Client: The target is a bacterial DUF2018 domain-containing protein.

Target sequence: MYNLFEDEDDIFQGSPKSKFLDIVFNANRDLVHAELERVMNRMAVLELLMQEHYGEEGIDRVIKSALFERADEVEFMTKNLYIESVGNVLTQNE

Starting minibinder: SVRREVRELKRAIEAARREIMRAVPEEQQRVAREQLERLERMARRIERRADDPDAARRLRKARILLSLVESLADN

Modelled complex:
Amino acid sequence: MYNLFEDEDDIFQGSPKSKFLDIVFNANRDLVHAELERVMNRMAVLELLMQEHYGEEGIDRVIKSALFERADEVEFMTKNLYIESVGNVLTQNE
Amino acid sequence: SVRREVRELKRAIEAARREIMRAVPEEQQRVAREQLERLERMARRIERRADDPDAARRLRKARILLSLVESLADN
């Protein structure tokens, strides 16, 4: 069984996304479950709020526009969110 | 030793905080600041339990998270 924390090369390699995915596919299922639930609940709340402002069909258009016109900001925010999720999973037992 | 590694970790956390303040626009720093605070709590817990057989594992977790936070100041 792969131990996420016993390979010294894992300490200093990989992007936030790749480290999060390593954790998702190799860590204890219960630790990952709580974080995925948190992310889904947060996204559900954001979706409901955006529907109130843009309507259901307007959301997809606004997201598409942002992914194109604000790609660097989205990439940076995505990095941050992966780091937050790694932090949440790494500290759940504490 | 674990205590030496905790001192090094604390210094690295502070250095990362300075780099985040320098390299990341203030309005984009929220998550990084939250993770730096988390790292400080992790370091304090490891220090309190430095003789615990799991201390080395906790240090590795903190170093993983710190390296990710440091990556926010790159490029």

Consultant: All structures and binding outcomes here are computed by a model, not measured.

Client: The first round makes Glu34Ala in the binder's helix 2 and Ser71Thr in helix 3. What happens?

Consultant: The pair is predicted to improve binding and becomes the running best. Glu34 sits near the target's like-charged Glu84, and alanine removes that charge. Ser71 only grazes target Pro16 and Ile83, whereas Thr71 makes a backbone hydrogen bond to target Lys79. Less repulsion or the new bond could explain the gain, but neither mutation is tested alone.

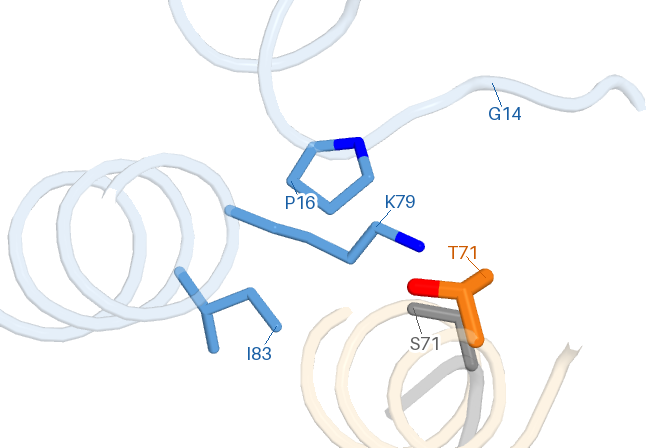
Ser71Thr, with the old side chain gray, the new one orange, and target Gly14, Pro16, Lys79 and Ile83 blue. In every panel, a dashed line is a polar contact in that particular model; the text counts only contacts that most of the models share.

Client: What about Thr71Arg with Leu72Ile, both in helix 3?

Consultant: Predicted affinity is far lower. Arg71 trades the bond to target Lys79 for contact with target Ser15. Ile72 keeps leucine's contacts with target Phe76, Asn80 and Ile83 but also loses Lys79. Either mutation could be responsible.

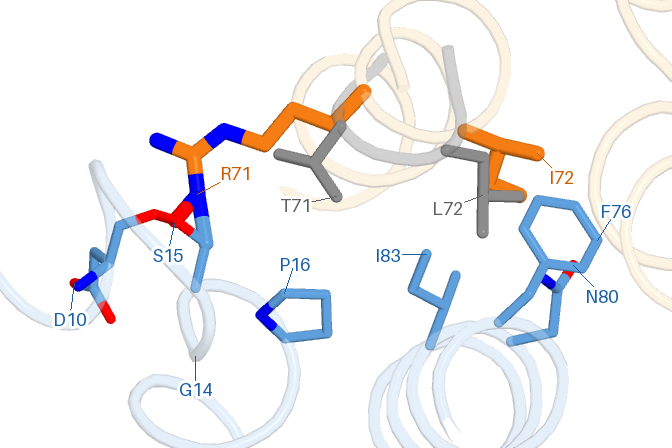
Thr71Arg and Leu72Ile with target Ser15, Phe76, Asn80 and Ile83.

Client: And Gln35Arg, in helix 2?

Consultant: The modelled interaction gets stronger, so Arg35 joins the running best. Glutamine rests against target Ile83 and Glu84. Arginine keeps Ile83, hydrogen-bonds to target Asn80 and forms a salt bridge with Glu84, as the binder's Arg38 now does too. A long, positive side chain seems well suited to this acidic spot.

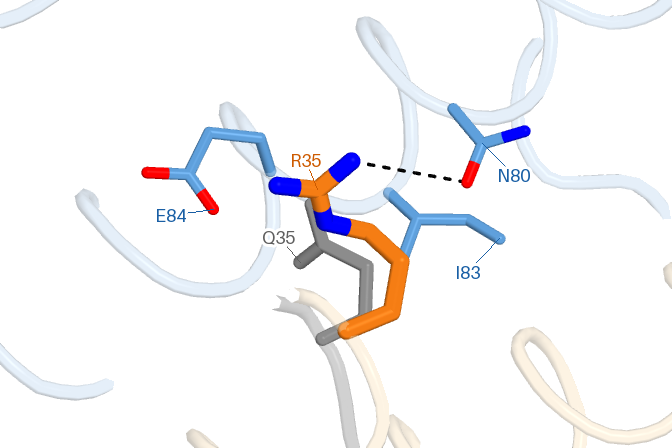
Gln35Arg with target Asn80, Ile83 and Glu84.

Client: How does Leu72Phe fare?

Consultant: It scores below the running best. Phenylalanine meets the same target residues as leucine: Phe76, Lys79, Asn80 and Ile83. The binder's Arg35 loses its packing against Asn80, but otherwise the contacts explain little. The larger, flat ring may fit less comfortably.

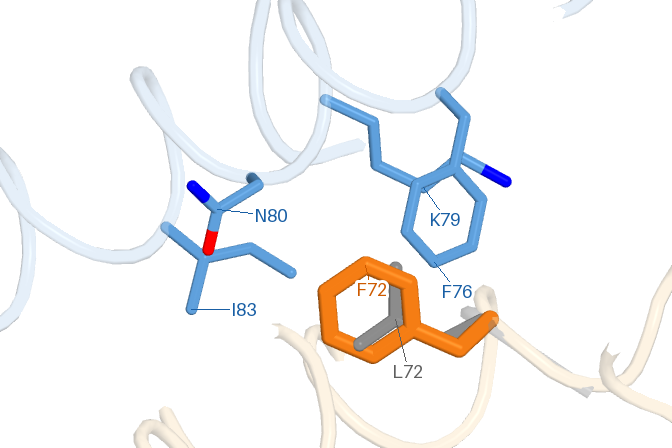
Leu72Phe with target Phe76, Lys79, Asn80 and Ile83.

Client: What does Arg58Glu do in helix 3?

Consultant: It is predicted to impair binding. Arg58 lies against target Glu94 and forms a salt bridge with it. Glutamate puts like charges together instead, and the binder's Lys61 loses its own bridge to Glu94. Replacing attraction with repulsion is the likely cost.

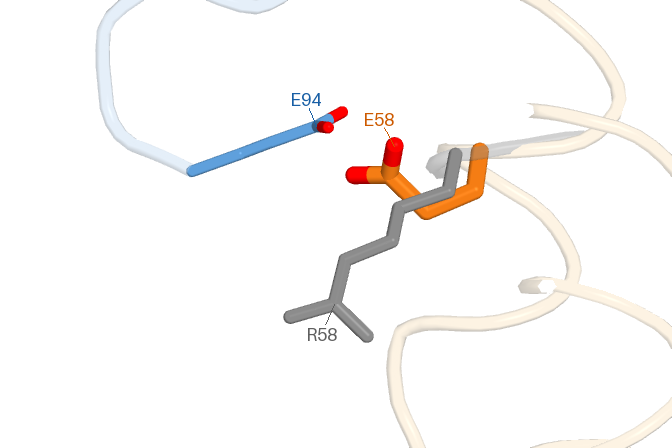
Arg58Glu with target Glu94.

Client: This round combines Val31Ile and Arg35Gln in helix 2. The result?

Consultant: Predicted affinity is lower. Val31 touches target Phe76, Met77 and Asn80, while isoleucine shifts to Asn80 and Leu81. Gln35 still touches target Glu84, but the hydrogen bond to Asn80 goes, along with the Glu84 bridges from binder positions 35 and 38. That fits the earlier gain from Arg35, though Ile31 may contribute.

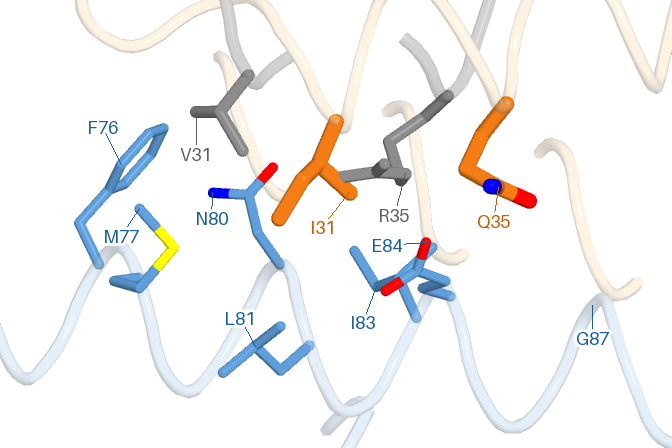
Val31Ile and Arg35Gln with target Phe76, Met77, Asn80, Leu81 and Glu84.

Client: What about Leu68Tyr and Leu72Ile, in helix 3?

Consultant: The modelled interaction gets much weaker. Leu68 nestles among target Pro16, Lys19, Ile83 and Val86. Tyrosine keeps these, reaches target Ile23 and hydrogen-bonds to the Lys19 backbone, but Ile72 retains only Ile83. The binder's Arg35 and Arg38 also lose polar links. Extra bulk may displace the helix, although the two effects cannot be separated.

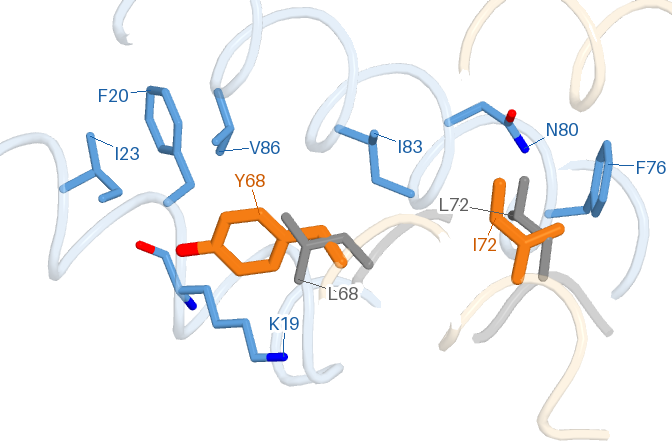
Leu68Tyr and Leu72Ile with target Lys19, Ile23, Phe76, Ile83 and Val86.

Client: And Leu72Thr alone?

Consultant: It scores below the running best. Threonine keeps target Phe76 and Lys79 but loses Asn80 and Ile83, and the binder's Arg35 no longer hydrogen-bonds to Asn80. With a smaller polar residue and a larger aromatic one both falling short, this position appears to favor leucine's size and hydrophobic shape.

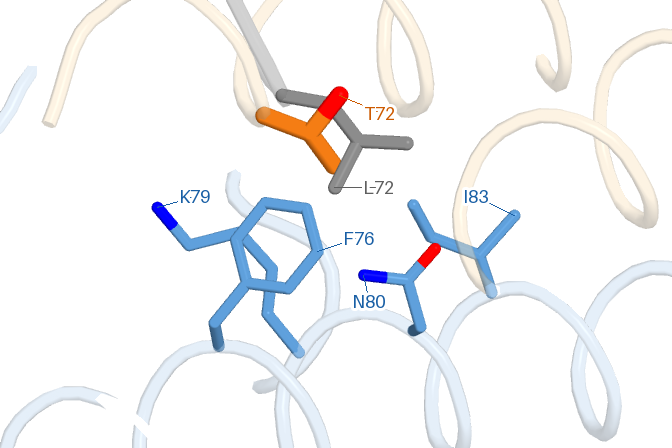
Leu72Thr with target Phe76, Lys79, Asn80 and Ile83.

Client: What comes of Ile64Tyr with Leu68Val, both in helix 3?

Consultant: Together they are predicted to impair binding severely. Ile64 leans on target Lys19; tyrosine adds a bond to that residue's backbone and reaches target Ile23 and Val86. Meanwhile the shorter Val68 loses Val86, binder Leu65 loses target Leu90, and binder Leu72 loses target Lys79. The new contacts apparently cannot offset the disturbed packing, whichever mutation causes it.

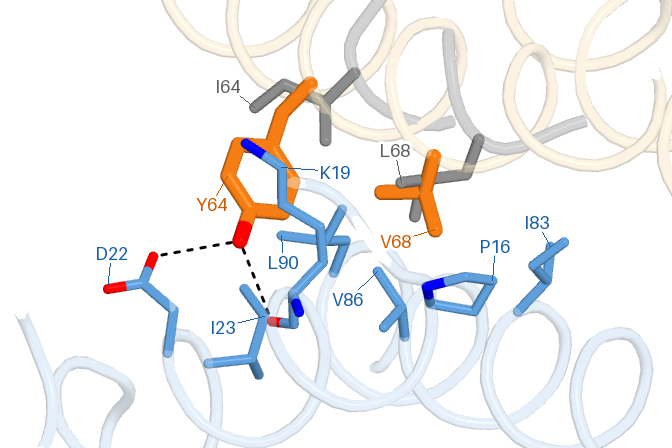
Ile64Tyr and Leu68Val with target Pro16, Lys19, Ile23, Ile83 and Val86.

Client: How about Val31Trp with Arg58Val?

Consultant: The modelled interaction gets weaker. Tryptophan touches the same target residues as Val31, while Val58 gives up the salt bridge to target Glu94 and finds no stable partner. The lost bridge is a plausible cause, consistent with Arg58Glu, but tryptophan's bulk could also matter.

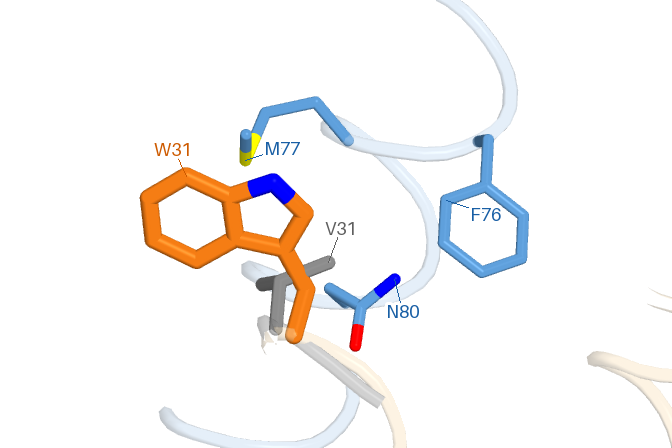
Val31Trp with target Phe76, Met77 and Asn80.

Client: What happens with Arg38Gly, in helix 2?

Consultant: Predicted affinity is lower. Arg38 bridges to target Glu84 and lies along target Gly87 and Asn88, hydrogen-bonding to the Gly87 backbone and to Asn88. Glycine supplies none of this, and binder Arg35 loses its bond to target Asn80. Glycine also tends to destabilize helices, which may add to the cost.

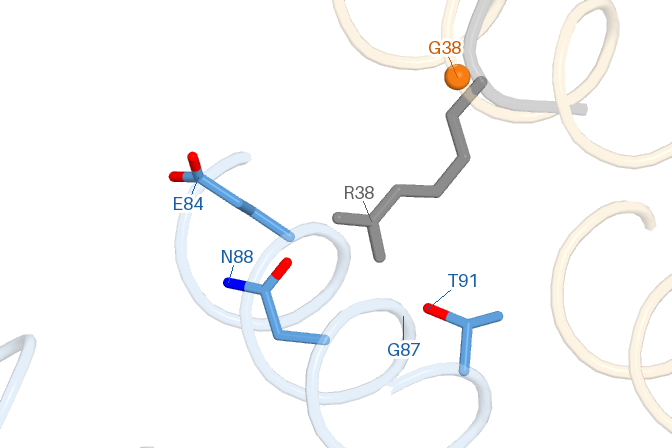
Arg38Gly with target Glu84, Gly87, Asn88 and Thr91.

Client: And Gln28Lys with Arg38Gln, in the same helix?

Consultant: This pair scores below the running best. Lys28 touches target Phe76, as glutamine does. Gln38 contacts target Glu84 and bonds to its backbone, but lacks the salt bridge and the links to target Gly87 and Asn88. Arginine's charge and reach probably matter, although Lys28 is not tested separately.

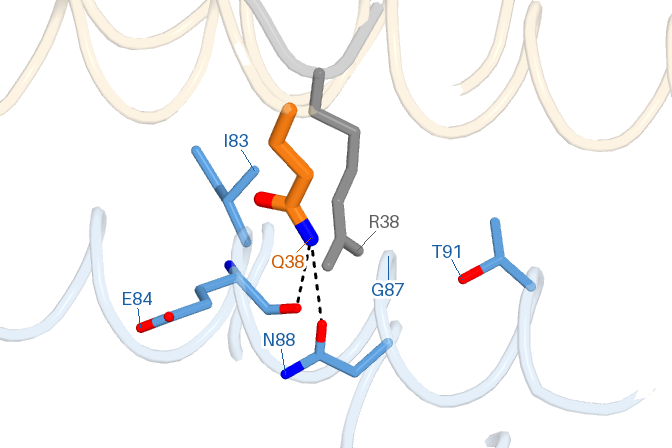
Arg38Gln with target Glu84, Gly87 and Asn88.

Client: What about Gln28Asp?

Consultant: The mutation is predicted to impair binding. Aspartate still touches target Phe76, though binder Val31 no longer does. A negative charge may be unwelcome near the target's Asp72 and Glu73, but the contacts do not establish that.

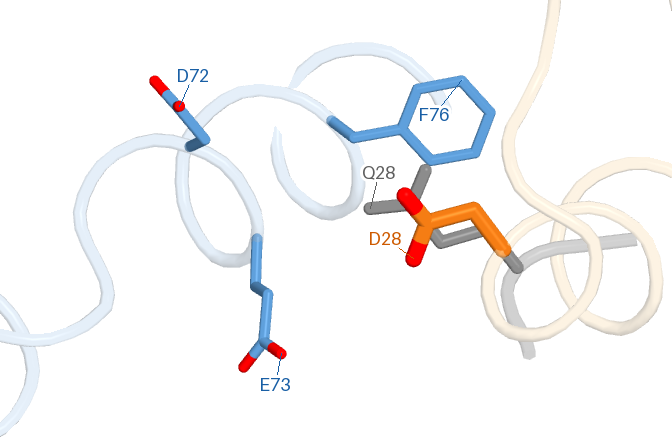
Gln28Asp with target Asp72, Glu73 and Phe76.

Client: How does Val31His do?

Consultant: Predicted affinity is about the same, and the running best keeps valine. Histidine holds on to target Met77 and Asn80 but loses Phe76. That particular contact therefore seems dispensable, making it a poor explanation for the Gln28Asp result.

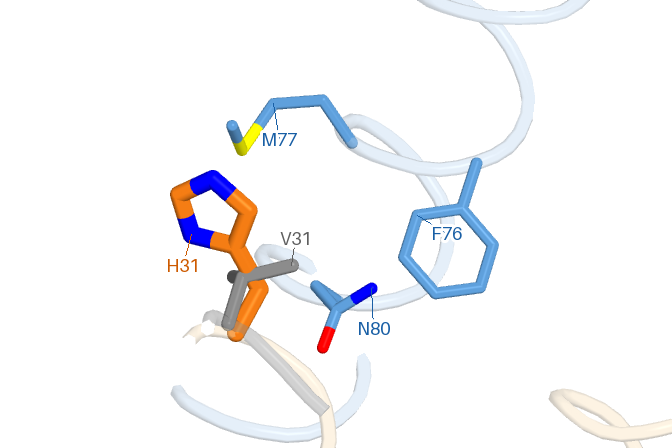
Val31His with target Phe76, Met77 and Asn80.

Client: What does Gln28Arg with Leu72Glu give?

Consultant: It scores far below the running best. The model cannot place this variant reliably, so its contacts are unknown. Both original residues touch target Phe76, and Leu72 also covers target Ile83. Burying a charge against those hydrophobic groups could be costly, but Arg28 may share the blame.

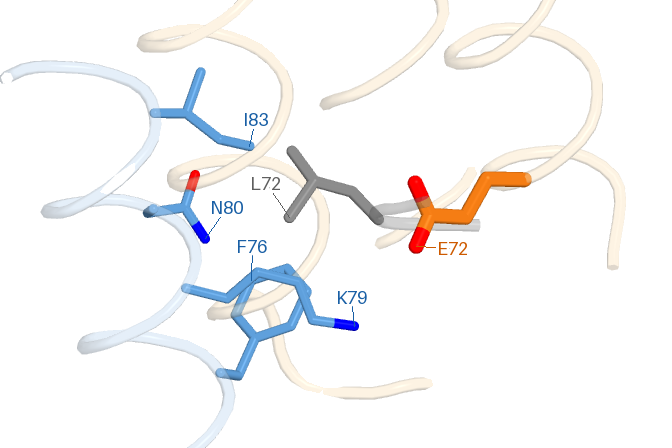
Leu72Glu, laid onto the earlier design's pose, with target Phe76, Lys79, Asn80 and Ile83.

Client: And Leu68Tyr with Val69Met, in helix 3?

Consultant: The modelled interaction gets far weaker. Tyrosine keeps leucine's partners and adds target Ile23, plus bonds to the backbones of target Pro16 and Phe20. Met69 settles against target Ile83, which valine only brushes. However, binder Leu65 loses target Leu90, as in the other rounds that replace Leu68. That suggests leucine helps seat the helix, though each of those rounds includes a second mutation.

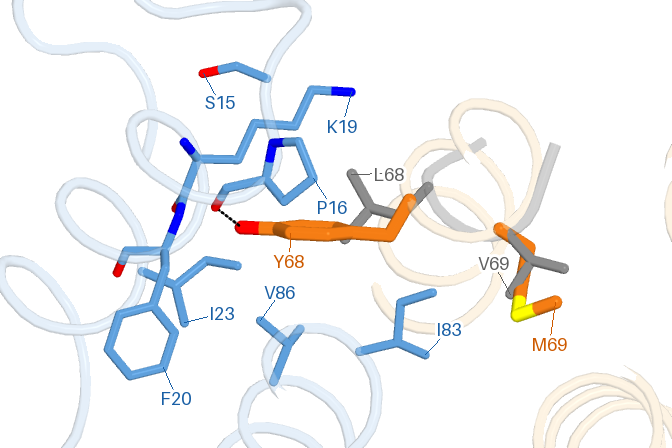
Leu68Tyr and Val69Met with target Pro16, Lys19, Phe20, Ile23 and Ile83.

Client: What about Val24Ile, in the binder's loop?

Consultant: The modelled interaction is essentially unchanged, so valine stays. Both hydrophobic side chains rest on target Phe76, and the extra carbon brings no new partner.

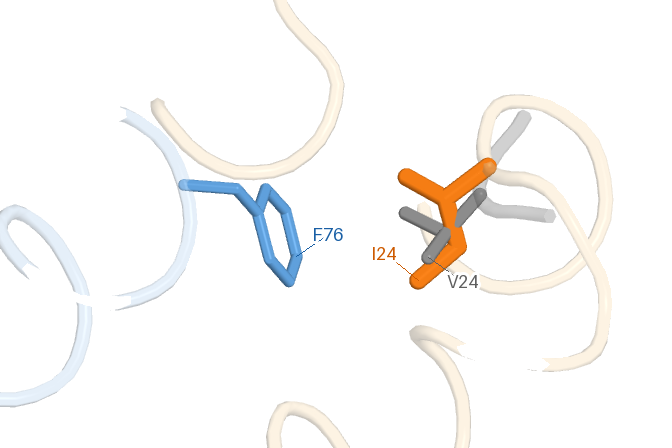
Val24Ile with target Phe76.

Client: And Arg57Lys, in helix 3?

Consultant: It scores about level with the running best, which keeps arginine. Arg57 forms a salt bridge with target Glu94, while lysine makes no lasting target contact. This bridge seems to matter little, perhaps because binder Arg58 and Lys61 also engage Glu94.

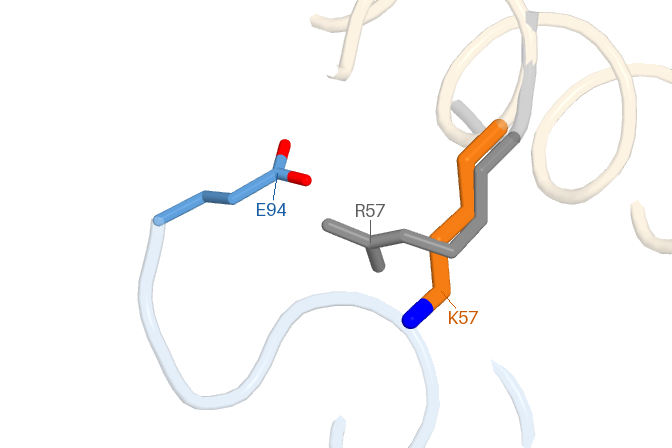
Arg57Lys with target Glu94.

Client: Which design is best overall?

Consultant: The one carrying Glu34Ala, Gln35Arg and Ser71Thr. Its predicted affinity is far higher than the starting design's, and its interface is modelled with confidence.

Final sequence: SVRREVRELKRAIEAARREIMRAVPEEQQRVARARLERLERMARRIERRADDPDAARRLRKARILLSLVETLADN

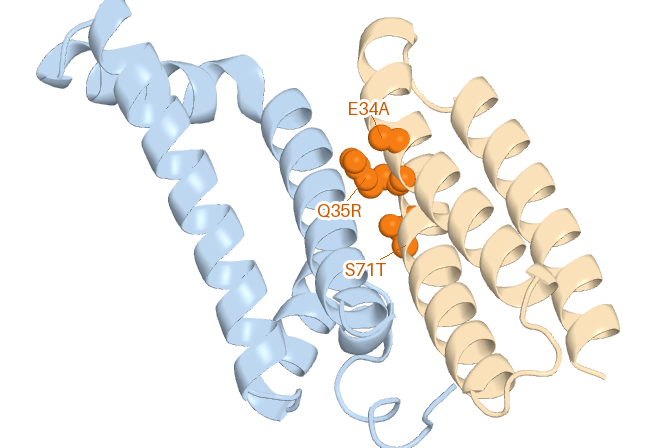
The whole final complex, with the target pale blue, the binder pale orange, and the side chains from Glu34Ala, Gln35Arg and Ser71Thr as orange spheres.

Client: So what does this target want from a binder?

Consultant: The predictions favor a hydrophobic center flanked by positive charge. In the center, binder Leu68 fits among target Pro16, Lys19, Ile83 and Val86, and binder Leu72 covers target Phe76 and Ile83. Arginines at binder positions 35 and 38 pair with target Glu84 and hydrogen-bond nearby, while binder Arg58, alongside Lys61, engages target Glu94. The binder's Ala34 and Thr71 are favored as a pair, and its positions 24, 31 and 57 tolerate isoleucine, histidine and lysine respectively.

The predictions disfavor acidic residues at binder positions 28 and 58, shortening Arg35 or Arg38, and replacing Leu72. Changing Leu68 looks risky too, though that evidence comes only from paired mutations. Above all, they favor preserving the existing fit, since every tyrosine variant at 64 or 68 gains contacts yet scores far below the running best.